Designing a nanobody against the ParE toxin

How can a nanobody's flexible loops grip a surface that mixes oily side chains with charged and polar ones? ParE, the toxin of the parDE toxin-antitoxin system, poses this problem at a site formed by helices, a strand and a loop. Burying nonpolar surface is generally favorable, while polar groups that give up water need new partners.

Target sequence: MSRKPAVLRQRAEQEIDEALAHWLDQGGPALAGRFIDALQQALEHLSAHPGSASPRWGHELGLPGLRAWPLTRFPYLIFFVERPGHLDVWRVLHQRRDLPQGLLDDEPNLPDTD

Starting nanobody: DVQLVESGGGLVQPGGSLRLSCAASGDTSNINAMGWYRQAPGKQRELVATIYGSRVAIYADSVKGRFTISRDNAKNTVYLQMNSLRPEDTAVYYCNAGNLWSGGGAYQYWGQGTLVTVSS

Predicted complex (target, then binder):
């Protein structure tokens, strides 16, 4: 089984930083650490099994290849496209923000899913 | 290319303290976490502590409350304050720096290790 490393776009890294700042403020280093653990576990899983992630938003938005994976016990989804050599991670978004709209509103040129 | 320079290991009595340091140099633009692992004779290497940025720290259960990790991002240096040391903390301690999100070993760097011996 071939593992593909995750490569996060700058926007996704910024969203992780914002999420960590939020959880640090809400519950200190312990809660922020649990968020890091959940994100690492999700990315390790996707590295080995990217096809296990839901294609729902890709179908709904007309972006074939876009998949989403939820974090355990945190209300976030990882959005990514599988590439030949890596997982192209586009966003890490809070589920209560209307995710289909949030994927499009702030990106004048969405990444190519191919 | 990142180089990690470790210091602060040594011999200490049970109940004593040591402070480990590790400075990263080179192209650190993709490093978002630094930390410490340890390997005792006959055992597998295990996480001791890691810090994301300068504020979010994760510890192994065996060291919580006794060890404190901190990082000076401007100096790309991580510190491990080890208090209330026990004989079971005896190990070679390895500095690690990397990118927590990349997976697959990308942007992962290791020091050569520093020996901590806790013995009467």
């Amino acid at each position: 089984m071939s593992r593909k490393p995750a490569v996060l776009r700058q926007r996704a890294e910024q969203e992780i930083d914002e999420a960590l700042a939020h959880w640090l403020d809400q519950g200190g280093p312990a809660l922020a650490g649990r968020f890091i653990d959940a994100l690492q576990q999700a990315l390790e899983h996707l590295s080995a099994h990217p096809g296990s992630a839901s294609p729902r938003w890709g179908h709904e938005l007309g972006l074939p290849g876009l998949r989403a994976w939820p974090l355990t016990r945190f209300p976030y989804l990882i959005f990514f496209v599988e590439r030949p050599g890596h997982l192209d991670v586009w966003r890490v978004l809070h589920q209560r923000r209307d995710l289909p709209q949030g994927l499009l509103d702030d990106e004048p040129n969405l990444p190519d899913t191919d | 290319d990142v180089q990690l320079v470790e210091s602060g290991g040594g011999l200490v009595q049970p109940g004593g303290s040591l402070r480990l340091s590790c400075a990263a140099s080179g192209d650190t633009s993709n490093i978002n976490a630094m930390g410490w692992y340890r390997q005792a004779p006959g055992k597998q290497r295990e996480l001791v502590a890691t810090i994301y940025g300068s504020r979010v720290a994760i510890y192994a259960d065996s060291v919580k409350g006794r060890f404190t990790i901190s990082r000076d991002n401007a100096k790309n240096t991580v510190y491990l304050q080890m208090n209330s040391l026990r004989p079971e903390d005896t190990a070679v301690y390895y500095c690690n720096a990397g990118n927590l999100w990349s997976g697959g070993g990308a942007y992962q760097y290791w020091g050569q290790g520093t020996l901590v011996t806790v013995s009467s």

Residues are numbered sequentially along each chain, not by an antibody scheme. All structures and binding effects here are computed, not measured. Every substitution is made in the nanobody, on the best version so far, called the working design.

In CDR2, R55 rests on target L24, and I58 on target G33 and I36. What does R55N/I58V do to predicted binding? It impairs it. No reliable pose emerges. Both side chains shorten and may lose their reach, but their effects cannot be separated.

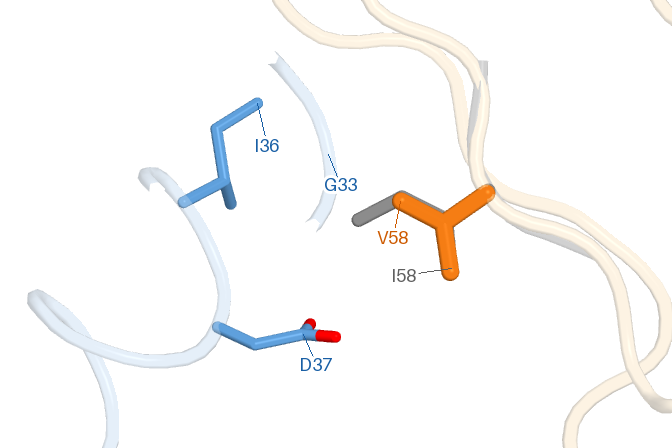
I58V near target G33, I36 and D37, with the old side chain gray, the new one orange and the target blue. The close-ups each come from a single predicted structure, whose polar contacts are dashed; the text follows the consensus of the predictions, so the two can differ.

Is the nanobody a worse binder with I58M, which replaces that same isoleucine against target G33 and I36? No, it is predicted to bind better, and this becomes the working design. M58 packs against target I36. Nanobody W101 gains contact with target E13, while S102 loses its backbone hydrogen bond to target A6. Flexible methionine may fit the helix more comfortably than branched isoleucine.

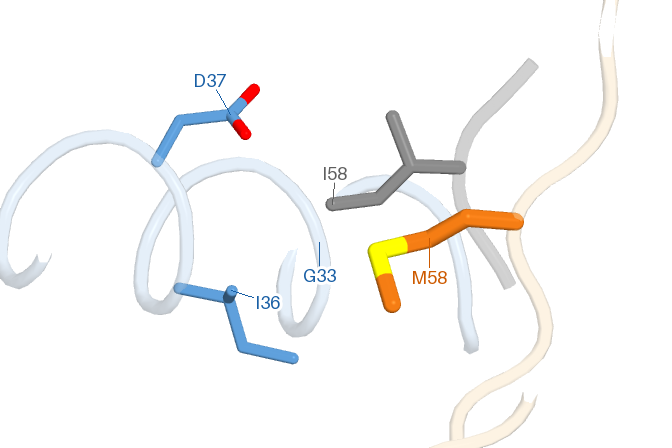
I58M near target G33, I36 and D37.

S54 in CDR2 has no steady contact with the target. Does S54G deserve priority for synthesis? Not particularly, as predicted binding is about the same, and serine stays. Glycine makes no steady contact either, and the small rearrangements elsewhere bring no net benefit.

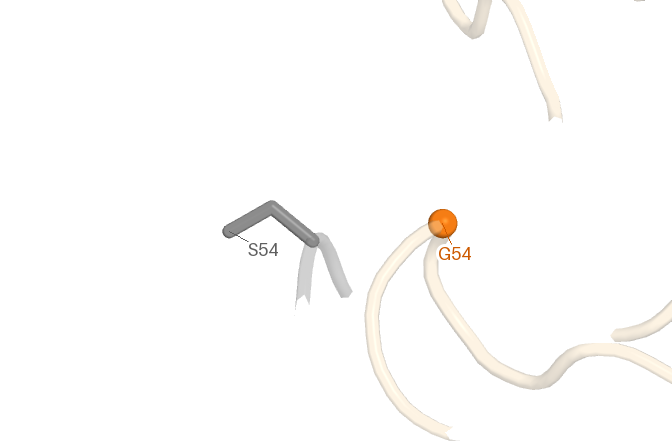
S54G, with no target residue close enough to draw.

V56 lies against target A32 and I36, while L100 in CDR3 grazes target I36 and Q40. Would you expect V56I/L100P to loosen the hold? Yes, the predicted hold is far weaker. The complex cannot be placed confidently. Proline could distort CDR3, or isoleucine could crowd the helix.

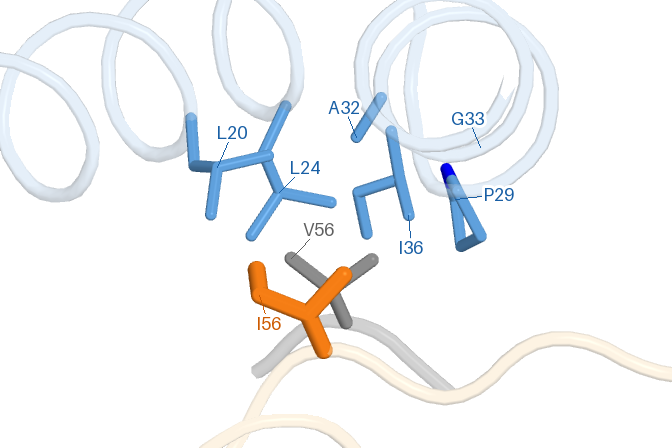
V56I among target L20, L24, A32 and I36.

R55 now packs on target L24 and forms a salt bridge with target D25, while G103 brushes target P5 and A6. Is binding preserved in R55G/G103A? No, it is predicted to fall sharply. There is no dependable pose to inspect. Losing arginine's packing and charge is a plausible cause, though alanine may contribute.

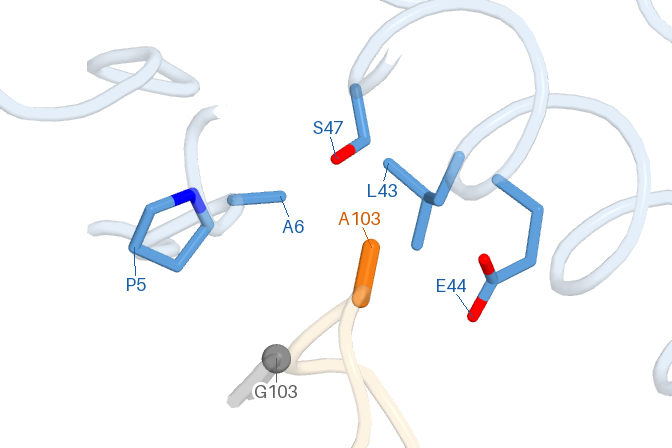
G103A near target P5, A6, E44 and S47.

N99 only skims target E13. What is the effect of N99Q? It severely impairs predicted binding. Although the change adds just one methylene, the pose becomes uncertain. So light a contact does not explain this; asparagine may help shape CDR3.

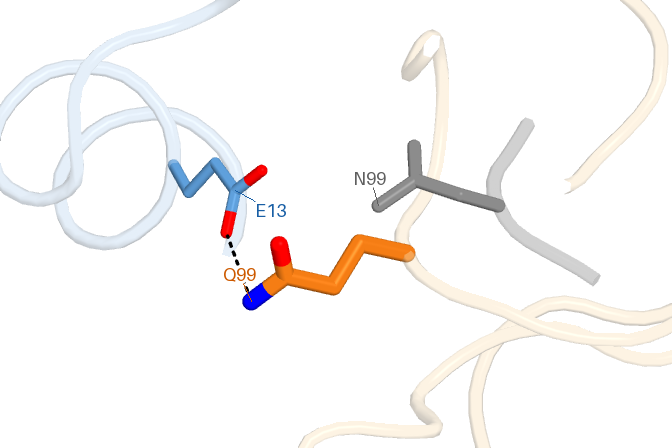
N99Q beside target E13.

Does R55V, replacing the arginine that meets target L24 and D25, make a worse binder than the working design? Yes, it is predicted to bind worse. Valine hardly reaches target L24 and cannot form the salt bridge, and nanobody W101 loses target E13. Arginine's length and charge both seem useful here.

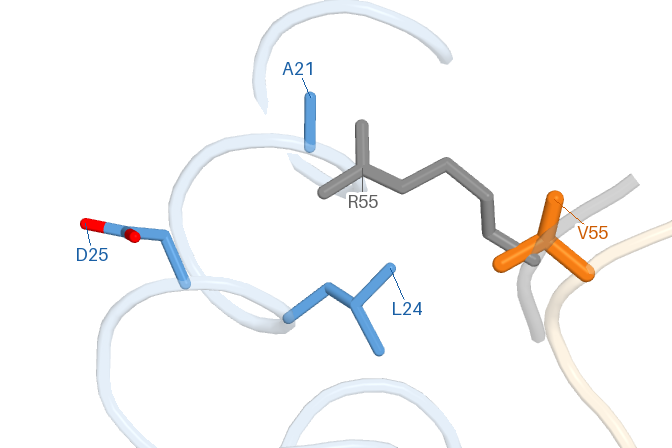
R55V near target A21, L24 and D25.

In CDR3, G104 lightly touches target P5, and A106 has no steady partner. Should G104L/A106P be prioritized? Yes, predicted binding rises, and both substitutions are carried forward. L104 packs against target R3 and P5, and the backbones of nanobody S102 and G103 hydrogen-bond to target A6 and S47, respectively. Leucine adds nonpolar contact, while proline, still without a partner, may stiffen the loop. Either could account for the gain.

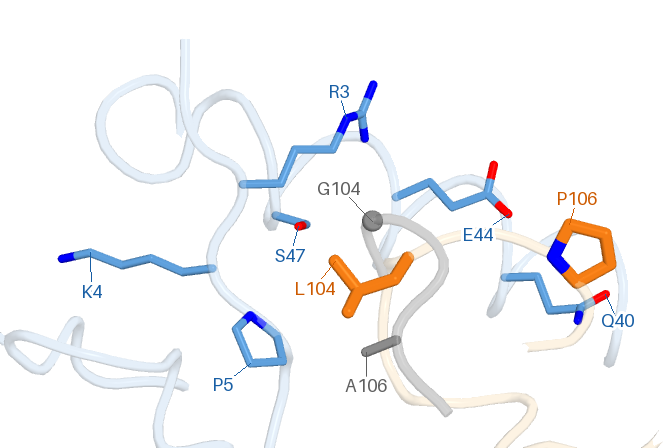
G104L/A106P near target R3, P5, E44 and S47.

W101 nestles among target L8, I16, I36, L39, Q40 and L43. Would W101L loosen the grip? Yes, the modelled grip weakens greatly. No trustworthy pose remains. Leucine is also hydrophobic, but probably too small to fill the pocket occupied by tryptophan's two rings.

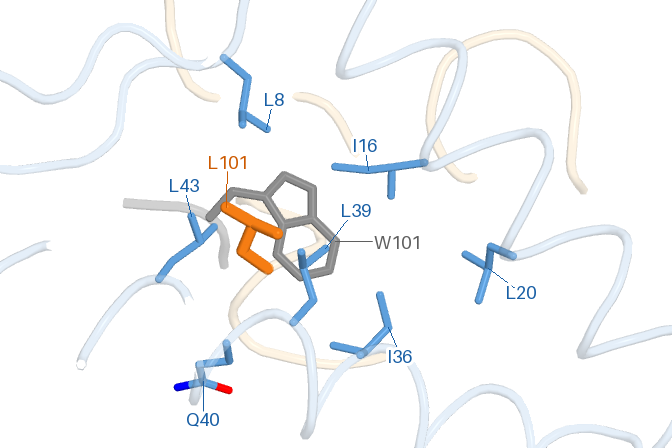
W101L among target L8, I16, I36, L39 and L43.

G103 hydrogen-bonds through its backbone to target S47. Does binding survive G103M? Yes, it is essentially preserved in the prediction, and the working design stands. The bond to target S47 disappears, and methionine just grazes target Q40, suggesting that this bond is dispensable.

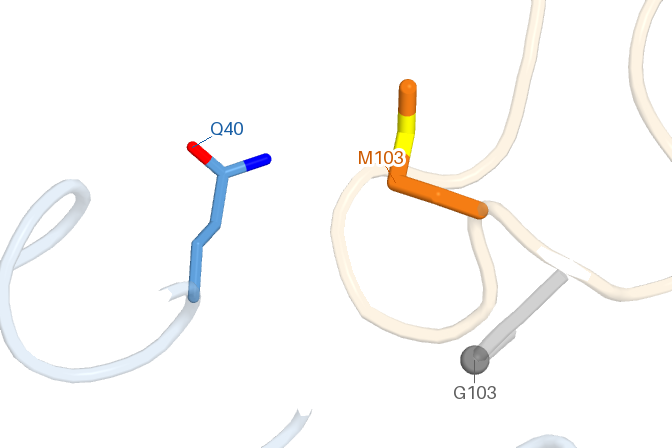
G103M beside target Q40.

Y52 hydrogen-bonds to target D17 and packs against target L20 and I36, while L100 leans on target Q40. How does Y52E/L100V affect binding? It is predicted to impair it severely. The pose is unresolved. Glutamate would put a negative charge near target D17 and remove a ring from a nonpolar patch, although the shorter valine may also matter.

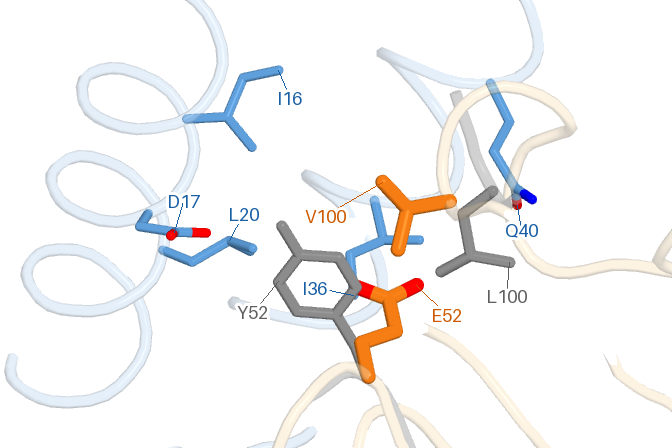
Y52E/L100V near target D17, L20, I36 and Q40.

S102 makes a backbone-to-backbone hydrogen bond with target A6, and G105 brushes target E44. Is S102W/G105D a worse binder? Yes, its predicted binding is weaker. W102 loses the bond and scarcely meets target A6, and D105 has no steady contact. Tryptophan's bulk may displace the backbone, or target E44 may repel the aspartate.

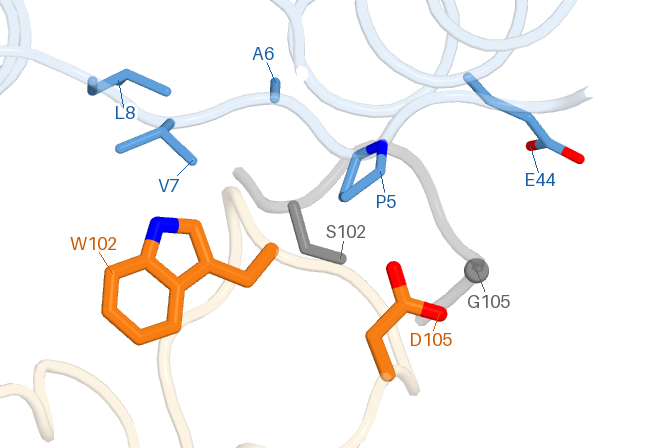
S102W/G105D near target P5, A6, L8 and E44.

Is G103D/P106Y worth prioritizing, given that G103 bonds to target S47 and P106 has no steady contact? No, predicted binding falls. D103 only grazes target P5, Y106 finds no partner, and nanobody S102 loses its bond to target A6. Since methionine is tolerated at 103, charge or a shifted loop seems a likelier cause than size at that position.

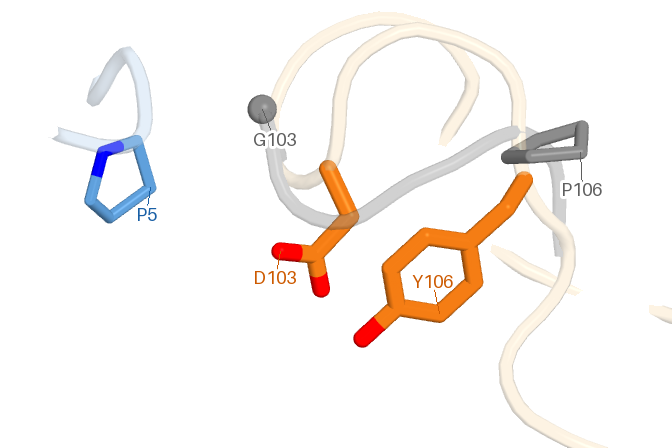
G103D/P106Y beside target P5.

Would you expect P106D, at a position with no lasting target contact, to loosen the hold? No, the computed hold is about the same, and proline stays. Aspartate also makes no steady contact, which suggests that proline's rigidity is not essential.

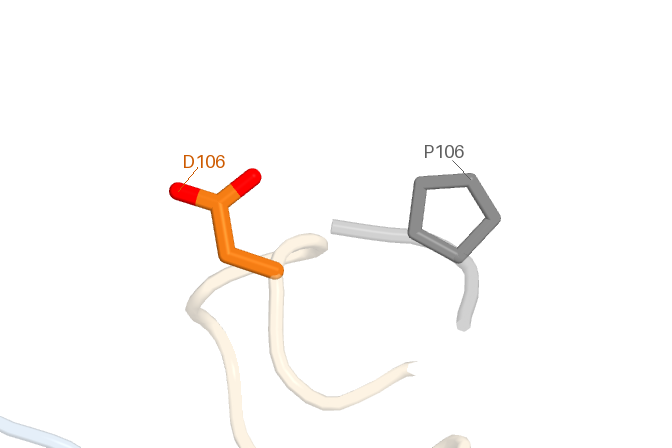
P106D, with no target residue close enough to draw.

Neither S54 in CDR2 nor G98 in CDR3 steadily touches the target. Is binding preserved with S54G/G98K? It is preserved and improved in the prediction, and this becomes the working design. Neither new residue makes steady contact, but CDR2 shifts: V56 gains target L20 and A21, M58 trades target G33 and I36 for L24, and Y52 loses its bond to target D17. S54G alone was neutral in an earlier background, so lysine or the combination may act indirectly through loop shape.

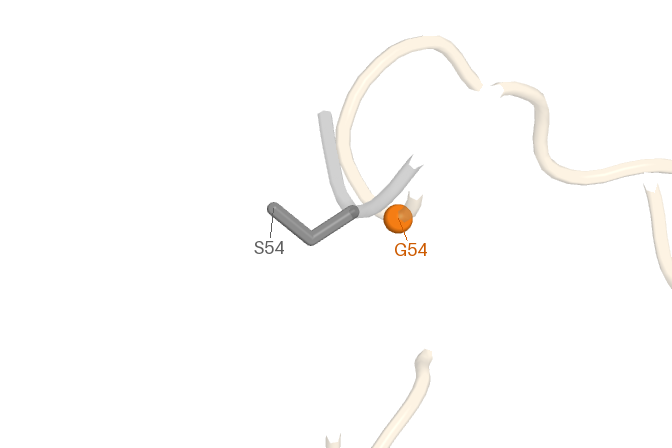
S54G, with no target residue close enough to draw.

Y52 now packs on target L20 and I36, and V56 on target L20 and A21. What does Y52F/V56T do to binding? It has no clear predicted effect, so neither substitution is kept. F52 retains the ring's contacts, and T56 keeps valine's while adding hydrogen bonds to target D17. Those bonds may merely repay the cost of shedding water.

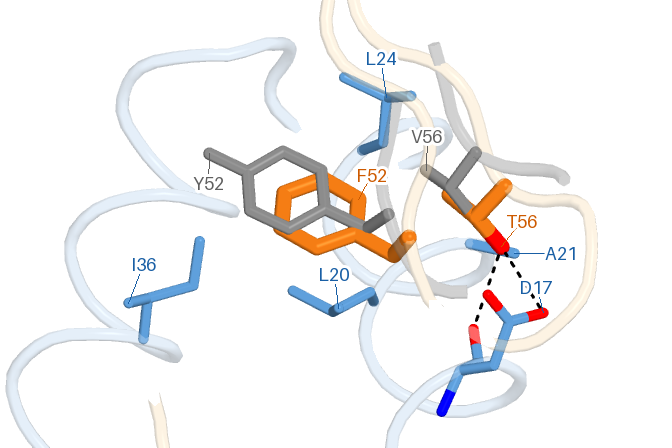
Y52F/V56T near target D17, L20, A21 and I36.

The best design overall carries S54G/I58M/G98K/G104L/A106P. It has a confidently modelled interface and is predicted to bind far better than the starting nanobody.

Its sequence is: DVQLVESGGGLVQPGGSLRLSCAASGDTSNINAMGWYRQAPGKQRELVATIYGGRVAMYADSVKGRFTISRDNAKNTVYLQMNSLRPEDTAVYYCNAKNLWSGLGPYQYWGQGTLVTVSS

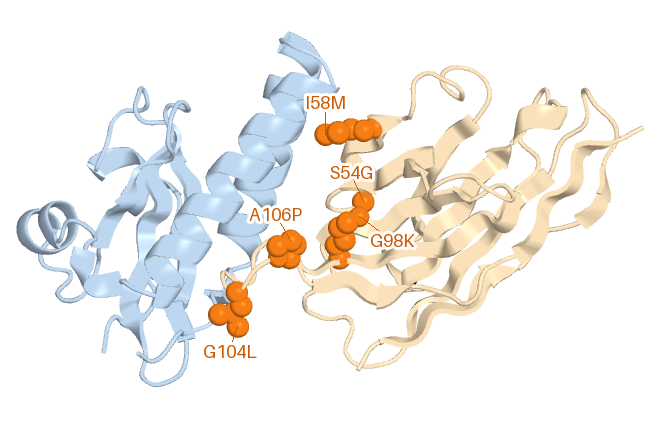
The final complex, with the target pale blue, the nanobody pale orange and side chains that differ from the start as orange spheres.

For this target, the predictions favor a large aromatic anchor, W101, in the pocket lined by target L8, I16, I36, L39 and L43. Around it, the CDR3 backbone hydrogen-bonds to target Q40, A6 and S47, and L104 covers target R3 and P5. In CDR2, they favor an aromatic ring at 52 against target L20 and I36, a compact valine or threonine at 56, and flexible methionine at 58 near target L24, P29 and A32. Position 106 is more forgiving.

The predictions argue against shrinking W101, lengthening N99 or shortening R55, even though the last two are not among the final design's main contacts. With less certainty, because these were tested in pairs, they also disfavor replacing L100, adding bulk at 102, and placing acidic side chains at 52, 103 or 105.